Substitutions in a nanobody against an NTF2 fold immunity protein from Bacteroidota

Target sequence: MSKKETLVNPNPEIDGYISNAETAIKIAEAVWLPIYGEGIYNKKPFKAELKDSIWVVEGTVSPDKLGGAPYLRIQKKDGKILEVTHFQ

Starting nanobody, numbered sequentially and serving as the first parent sequence: QVQLQESGGGLVQPGGSLRLSCAASGSISNVFLTGWYRQTPGNQRELVATIMALGSTNYADSLKGRFTISRENAENTVYLQMNSLKPEDTAIYYCKYVAVRGVNIQYHYWGQGTQVTVSS

The two are predicted to dock like this:
Amino acid sequence: MSKKETLVNPNPEIDGYISNAETAIKIAEAVWLPIYGEGIYNKKPFKAELKDSIWVVEGTVSPDKLGGAPYLRIQKKDGKILEVTHFQ
Amino acid sequence: QVQLQESGGGLVQPGGSLRLSCAASGSISNVFLTGWYRQTPGNQRELVATIMALGSTNYADSLKGRFTISRENAENTVYLQMNSLKPEDTAIYYCKYVAVRGVNIQYHYWGQGTQVTVSS
């Protein structure tokens, strides 16, 4: 007996809990903020791409500064955080 | 042991173009930023351009519009297209890769450099 037609993500244990880029970005912000502080919001927009069942999430490098932006890799299936960094 | 090797430098006339490339001798996993820097005698290395894993680019303000950084994902090769070259672009150009492990552990890899000379 399936109720999958009434859920947006009907089989998260199979298809992954982090089902789209927007969710991956929200998780990344929640992880980055307590580590790096509110300065991460100077590095918007944030974007995410799925590569081999891993969401890669990163900010945008500021044109007037050296280096990069916040970065995170997180597993689509269960949200395991693999790498977190911010290039200064 | 991974080494980066730049290529594509050389002598070019003002207004000309060059395309630099940088290839790694081995595998570097989890590269989140690659880039190009340049250095003239007596000065510190300065940023030319960077590109992050998802394609976000950054350029030194004075070079914007003339130089374009790009990356070939399959080969982990980074390129710098340099157009409208000027004598002040004469420098040694270095590529850089930055990889990440866990939380905030970064590994920095530099190439050996390639000379670009813009002269009539």
């Amino acid at each position: 007996m399936s109720k999958k037609e009434t859920l947006v993500n009907p089989n998260p244990e199979i298809d992954g809990y982090i089902s789209n880029a927007e969710t991956a970005i929200k998780i990344a912000e929640a992880v980055w903020l307590p580590i790096y502080g509110e300065g991460i919001y100077n590095k918007k927009p944030f974007k995410a791409e799925l590569k081999d069942s891993i969401w890669v999430v990163e900010g945008t490098v500021s044109p007037d500064k050296l280096g990069g932006a916040p970065y995170l890799r997180i597993q689509k299936k269960d949200g395991k955080i693999l790498e977190v960094t911010h290039f200064q | 042991q991974v080494q980066l090797q730049e290529s594509g430098g050389g002598l070019v006339q003002p207004g000309g173009s060059l395309r630099l490339s940088c290839a790694a001798s081995g595998s570097i996993s989890n590269v989140f930023l690659t880039g190009w820097y340049r250095q003239t005698p007596g000065n510190q290395r300065e940023l030319v351009a960077t590109i992050m894993a998802l394609g976000s680019t950054n350029y030194a303000d004075s070079l914007k519009g003339r130089f374009t950084i790009s990356r070939e994902n399959a080969e982990n090769t980074v390129y710098l297209q340099m157009n409208s070259l000027k004598p002040e672009d004469t420098a040694i150009y270095y590529c850089k890769y930055v990889a990440v492990r866990g939380v905030n552990i970064q590994y920095h890899y530099w190439g050996q450099g390639t000379q670009v000379t813009v002269s009539s």

All structures and binding effects described here are computed, and none has been measured.

1. A mutant combines N30S, F32H, L33I and V98T. In the parent sequence, Asn30 hydrogen-bonds to target Arg73 and Glu83, Phe32 lies against target Tyr71, Thr85 and Phe87, and Leu33 and Val98 also meet Phe87. True or false: these substitutions are predicted to favor binding.

Result: False; they strongly disfavor it, and no reliable complex is modelled. More polar side chains around target Phe87 may spoil a hydrophobic cluster, but the four effects cannot be separated.

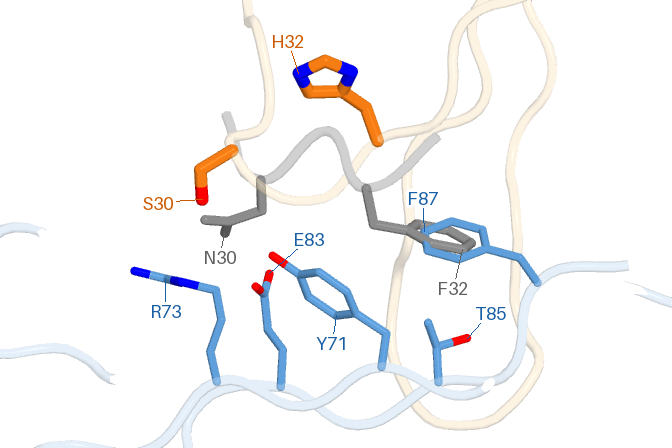
F32H and N30S near target Tyr71, Arg73, Glu83 and Phe87, with old side chains gray, new ones orange and target residues blue. Here and below, any dashes link polar atoms that lie close in one sampled model; the text counts only contacts that most of the models share.

2. Binder Leu54, in CDR2, rests on target Lys47, Ala48, Glu49, Val56 and Glu58, and its backbone hydrogen-bonds to Lys47 and Glu58. Is L54N expected to favor binding or disfavor it?

Result: It disfavors it heavily, leaving the nanobody's placement uncertain. Although several of these target residues are charged, their side chains have nonpolar stems. Leucine probably covers that surface in a way a short polar amide cannot.

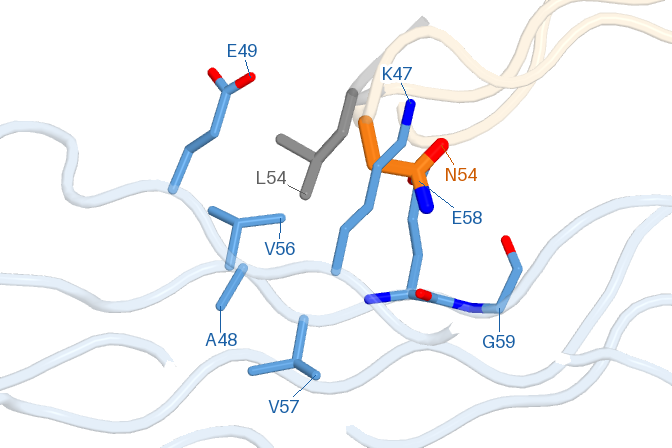
L54N laid onto the parent's pose, beside target Lys47, Glu49, Val56 and Glu58.

3. L54M puts a flexible nonpolar side chain in place of the same leucine, on the target patch around Val56. In which direction, if any, does predicted binding move?

Result: Downward. Met54 still touches target Lys47, Ala48, Glu49 and Glu58, but loses the Val56 contact and the backbone bond to Lys47. Nonpolar character seems enough to hold the complex together, while leucine's branched shape fits better.

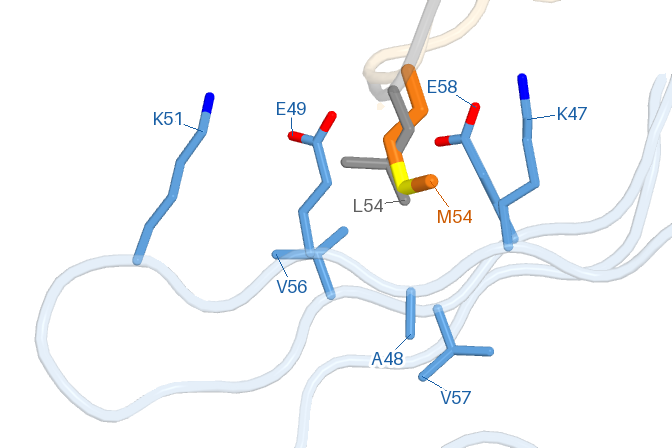
L54M with target Lys47, Ala48, Glu49, Val56 and Glu58.

4. N30Q is paired with N104Y. Binder Asn30 bonds to target Arg73 and Glu83. Binder Asn104, in CDR3, touches target Tyr36, hydrogen-bonds to Tyr36 and Thr85, and pairs backbone to backbone with Val84. True or false: the pair should improve modelled binding.

Result: False; binding weakens. Gln30 merely leans on target Arg73, and Tyr104 keeps only the backbone link. Both positions lose their side-chain hydrogen bonds, and a new contact between binder Val103 and target Val84 apparently does not compensate.

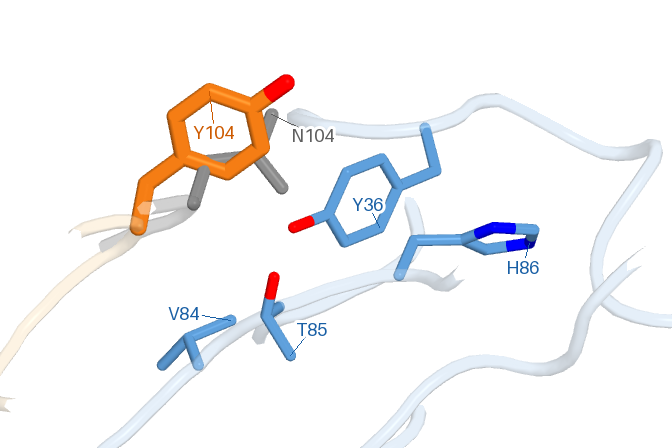
N104Y near target Tyr36, Val84, Thr85 and His86.

5. This mutant carries T50H, N58T, R101Y and N104K. Binder Thr50 grazes target Val61 and Gly67, and Arg101 grazes target Glu83. Binder Asn58 touches target Val61 and bonds to the Ser62 and Lys65 backbone, while Asn104 engages target Tyr36, Val84 and Thr85. Does the combination help or hinder predicted binding?

Result: It hinders it. His50 reaches target Phe87 and Tyr101 stays marginal, but Thr58 retains only Val61 and Lys104 only the Val84 backbone bond. The hydrogen bonds lost with the two asparagines are a plausible cause, though neither is tested alone.

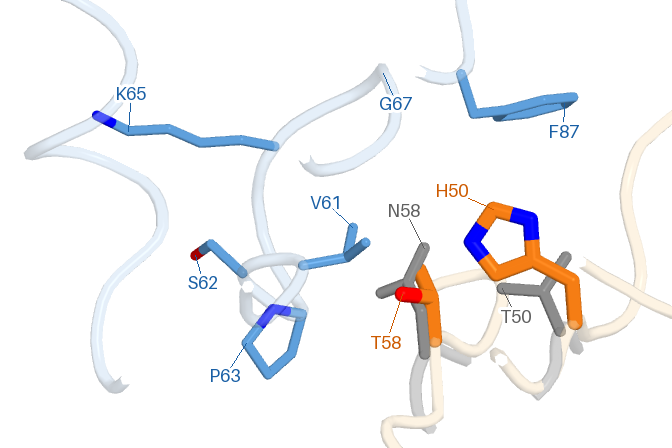
N58T and T50H with target Val61, Ser62, Lys65, Gly67 and Phe87.

6. Binder Ala53 makes a backbone hydrogen bond to target Glu58, and Thr57 hardly meets target Val61. For the mutant with A53H and T57I, indicate the direction of any change in computed binding.

Result: Downward. His53 keeps the bond and adds target Val56, Ile57 remains peripheral, and binder Asn58 gains target Leu66. These contacts do not explain the decline.

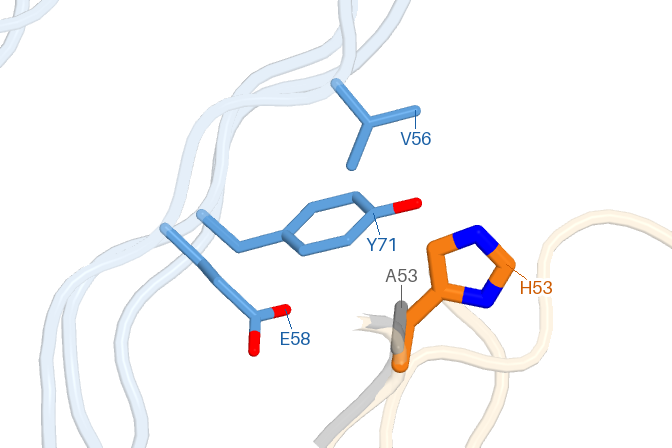
A53H beside target Val56, Glu58 and Tyr71.

7. L54Q replaces the leucine lying on target Lys47 to Glu49, Val56 and Glu58, and R101H replaces an arginine that only brushes target Glu83. True or false: predicted binding benefits.

Result: False; it suffers greatly, with no dependable binding arrangement. L54Q is the likelier cause, since the amide of L54N has a similar effect alone, but R101H may contribute.

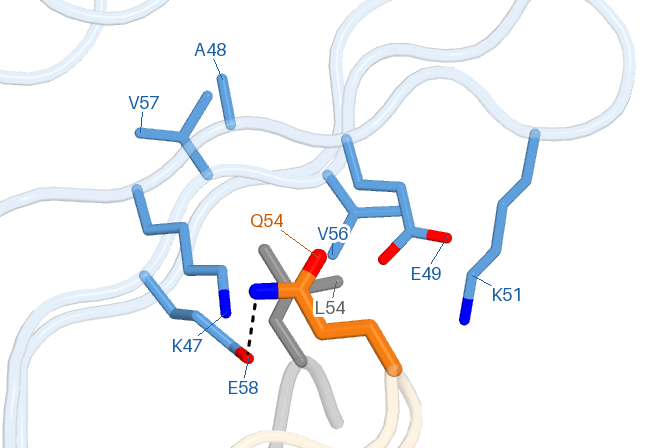
L54Q among target Lys47, Glu49, Val56 and Glu58.

8. Binder Gly102 pairs its backbone with that of target Val84. Is G102R predicted to favor binding or disfavor it?

Result: Neither, it seems, so the substitution is not kept. Arg102 makes the same backbone bond and adds nothing. This position appears to work through its main chain, with room for a large side chain.

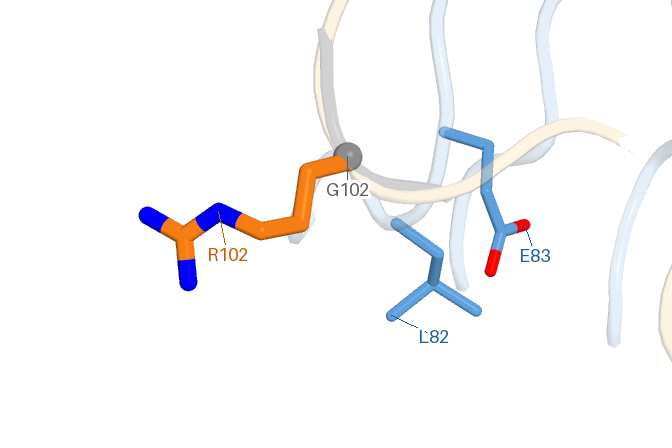
G102R near target Leu82 and Glu83.

9. N30M removes the amide bonded to target Arg73 and Glu83, and F32Y adds a hydroxyl to the ring lying on target Tyr71, Thr85 and Phe87. Which way does modelled binding shift?

Result: Neither way appreciably, and the parent sequence stands. Met30 rests against both former partners without hydrogen bonds. Tyr32 preserves the ring's contacts and bonds to the backbone of target Ala69 and Phe87. A gain may offset a loss, or both substitutions may be neutral.

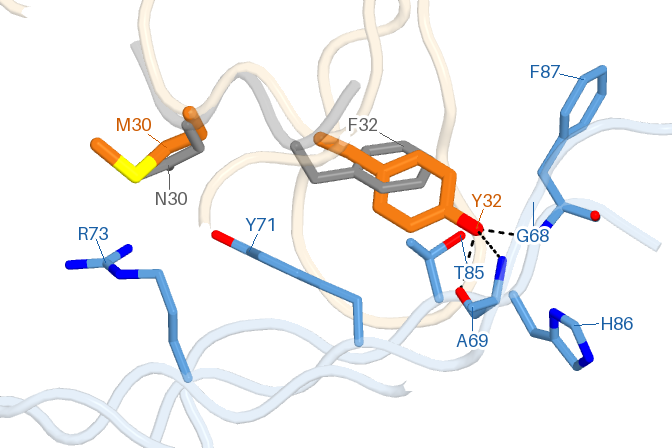
F32Y and N30M with target Ala69, Tyr71, Arg73, Thr85 and Phe87.

10. Y59W is combined with V100D. Binder Tyr59 scarcely reaches target Pro63, whereas Val100 sits on target Tyr71, Glu83 and Thr85. True or false: this mutant is expected to bind better.

Result: False; it fares far worse and has no trustworthy modelled position. Aspartate would bury a negative charge beside target Glu83, a likely penalty, although Y59W cannot be excluded.

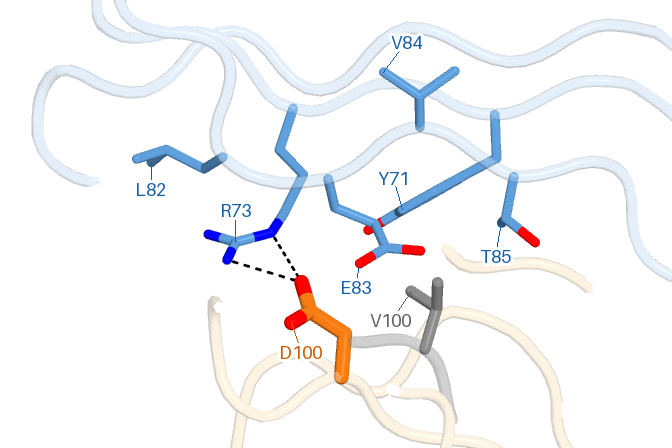
V100D facing target Tyr71, Arg73, Glu83 and Thr85.

11. A mutant brings together F32M, L54P, S56R and N58G. Binder Phe32 covers target Tyr71, Thr85 and Phe87, and Leu54 covers the target's Val56 patch. Binder Ser56 and Asn58 bond to the target loop backbone at Val61, Ser62 and Lys65. Do the substitutions favor or disfavor computed binding?

Result: They disfavor it severely, and no clear complex emerges. Proline lacks a backbone NH to donate, glycine has no side chain to reach the loop, and methionine removes an aromatic ring. Any of the four substitutions could be responsible.

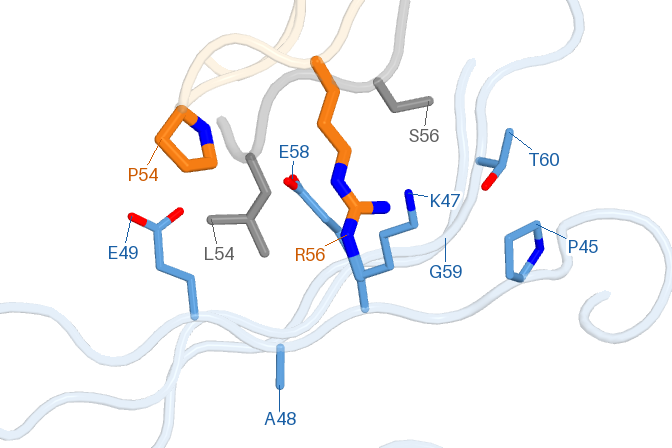
S56R and L54P near target Lys47, Glu49, Glu58, Gly59 and Thr60.

12. V100Q alone places an uncharged amide where binder valine meets target Tyr71, Glu83 and Thr85. Give the direction of any predicted change in binding.

Result: Steeply downward, without a credible bound structure. Charge therefore need not be the whole problem in the V100D mutant. The target's strand surface here seems to require a compact nonpolar side chain.

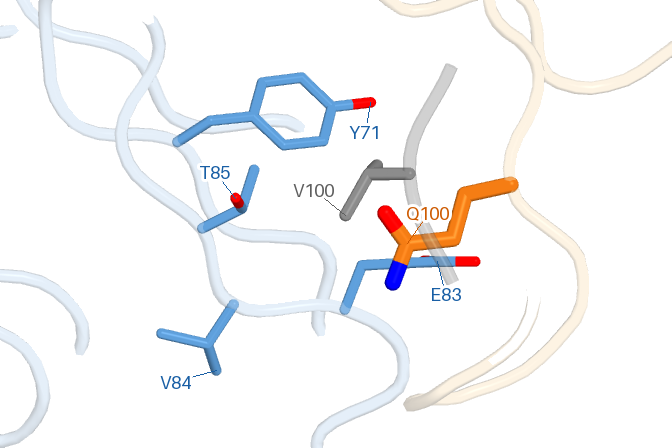
V100Q with target Tyr71, Glu83, Val84 and Thr85.

13. L54M, G55Q, T57R and N58R all fall in CDR2. Binder Leu54 occupies the target's Val56 patch, Gly55 skims target Lys47 and Glu58, Thr57 skims target Val61, and Asn58 holds the target loop at Val61, Ser62 and Lys65. True or false: the set strengthens predicted binding.

Result: False; it weakens it. Arg58 spreads over target Val61 and Lys65 to Gly67, bonding to the Lys65 and Leu66 backbone, while Gln55 and Arg57 offer little. Met54 reaches Val56 but again lacks the backbone bond to Lys47. L54M is unfavorable alone and may account for the decline.

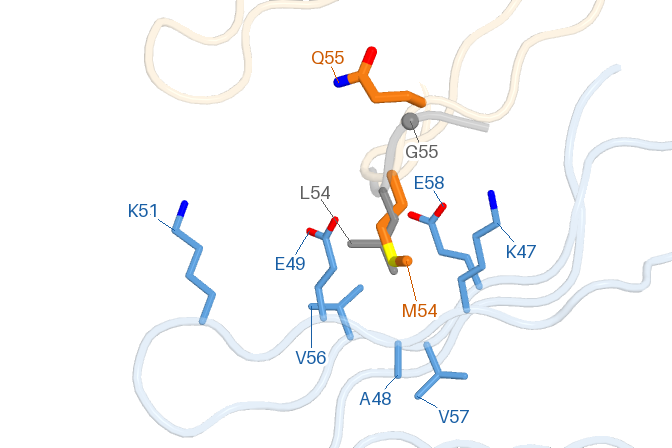
L54M and G55Q beside target Lys47, Glu49, Val56 and Glu58.

14. Binder Met52 lies across target Glu58, Val61 and Ala69. Should M52V help or harm modelled binding?

Result: Apparently neither, and it is not carried forward. Val52 touches only Glu58, while binder Ala53 gains target Tyr71. Methionine's reach seems dispensable, perhaps because its neighbor makes up some contact.

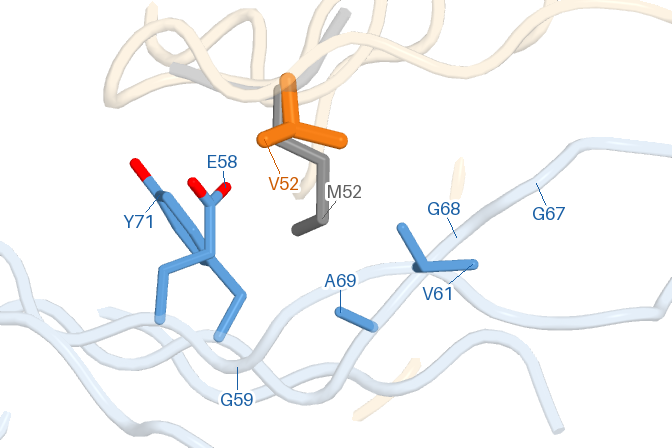
M52V with target Glu58, Val61, Ala69 and Tyr71.

15. N104D exchanges an amide for a similarly sized carboxylate, where binder Asn104 bonds to target Tyr36, Thr85 and the Val84 backbone. In which direction does computed binding go?

Result: Upward, and this mutant becomes the parent sequence. Asp104 keeps every earlier interaction, fits against target Thr85 and gains a hydrogen bond to the His86 backbone. A short, strong acceptor probably suits these hydroxyl and backbone donors, which the longer tyrosine and lysine fail to engage.

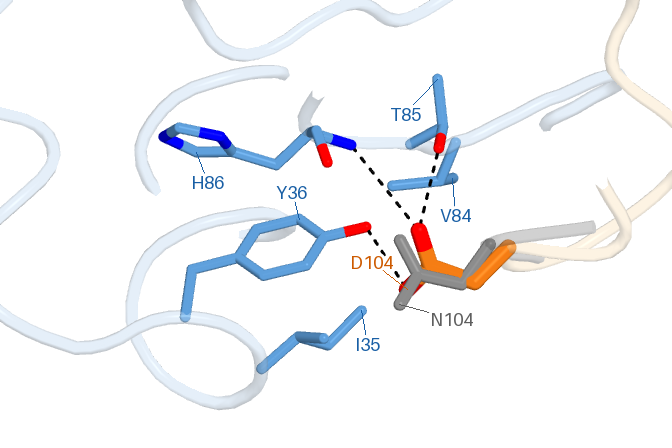
N104D among target Tyr36, Val84, Thr85 and His86.

16. A53V and V103R are added to the new parent sequence. Binder Ala53 bonds through its backbone to target Glu58, and Val103 only just meets target Val84. True or false: the pair is predicted to favor binding.

Result: True, and both are carried forward. Val53 keeps the bond and nestles against target Val56 and Tyr71, while Arg103 lies on target Ile35 and Val84. Binder Asn58 gains a bond to the target Gly67 backbone, though Asp104 gives up its recently added contacts. Better coverage of nonpolar surface is a plausible reason, but neither substitution is isolated.

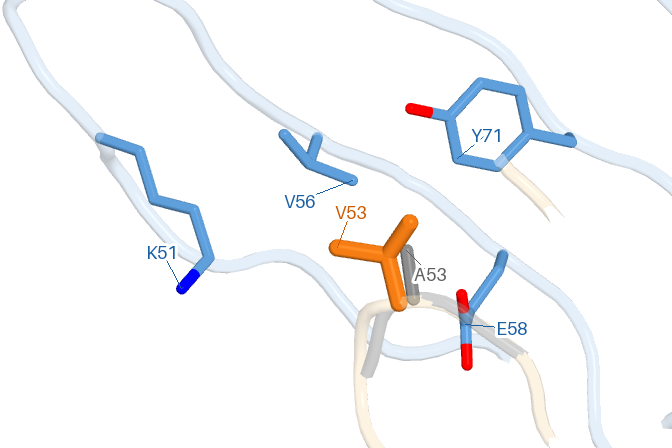
A53V near target Val56, Glu58 and Tyr71.

17. A mutant combines G55N, T57Q, Y59V and R103Y. Binder Gly55 grazes target Lys47 and Glu58, Thr57 grazes target Val61, and Tyr59 grazes target Pro63. Binder Arg103 rests on target Ile35 and Val84. Is binding expected to gain or lose?

Result: It gains, making this the parent sequence. The three CDR2 positions remain peripheral, and Tyr103 retains only Ile35. Binder Leu47 meets target Leu66, Thr50 bonds to the target Gly67 backbone, and Asn58 switches its bond from Gly67 to Ser62. Asp104 loses target Tyr36. A better seating against the target loop is possible, but these mixed changes single out no cause.

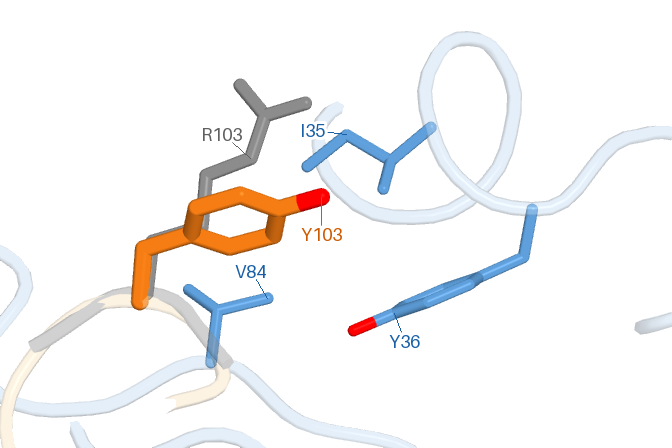
R103Y with target Ile35, Tyr36 and Val84.

18. In this parent sequence, Leu54 still covers target Lys47 to Glu49, Val56 and Glu58. For L54D, indicate the direction of any change in predicted binding.

Result: Sharply downward, with no convincing complex. Aspartate might seem a partner for target Lys47, but it would also sit between Glu49 and Glu58 and leave nonpolar surface poorly covered. That inference fits the other polar replacements here.

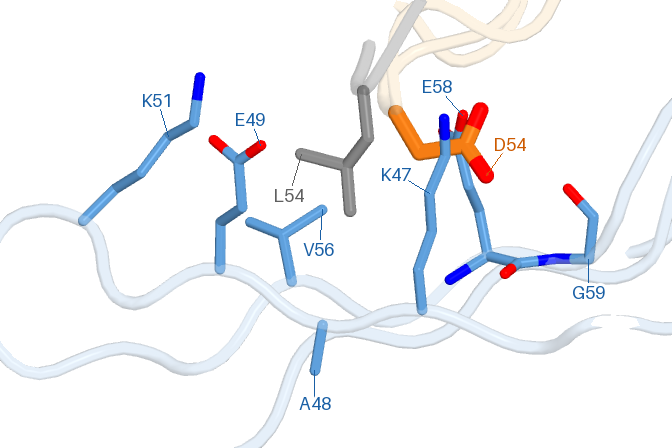
L54D laid onto the parent's pose, beside target Lys47, Glu49, Val56 and Glu58.

The best design overall is mutant 17, which differs from the start by A53V, G55N, T57Q, Y59V, V103Y and N104D. Its interface is modelled with confidence, and it is predicted to bind far better than the starting nanobody.

Final sequence: QVQLQESGGGLVQPGGSLRLSCAASGSISNVFLTGWYRQTPGNQRELVATIMVLNSQNVADSLKGRFTISRENAENTVYLQMNSLKPEDTAIYYCKYVAVRGYDIQYHYWGQGTQVTVSS

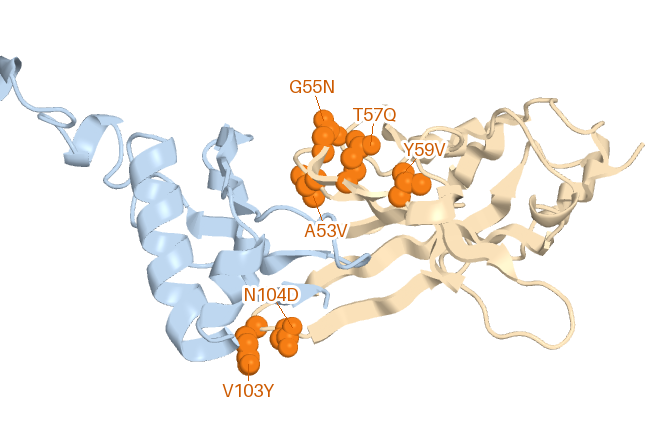
The final complex, with the target pale blue, the binder pale orange and side chains that differ from the start as orange spheres.

The predictions favor nonpolar side chains on this target's strands, even beside charged residues. The clearest preferences are binder Leu54 on the target patch around Val56 and Glu58, and binder Val100 on target Tyr71, Glu83 and Thr85. An aromatic residue at binder position 32, with Leu33 and Val98, covers target Phe87, although these positions are tested only in combinations. Val53 and Tyr103, also introduced in company, add contact with target Val56, Tyr71 and Ile35.

Around this core, the predictions favor short hydrogen-bonding side chains, above all binder Asp104 beside target Thr85. Binder Thr50, Ser56 and Asn58 hold the target loop from Gly59 to Gly67, Asn30 reaches target Glu83, and Gln106 bonds to target Thr85 and His86. The backbone at binder positions 102 and 104 pairs with target Val84, and positions 52 and 102 each tolerate a different side chain. The substitutions to avoid are polar or charged residues at 54 and 100, methionine at 54, and probably long side chains at 104.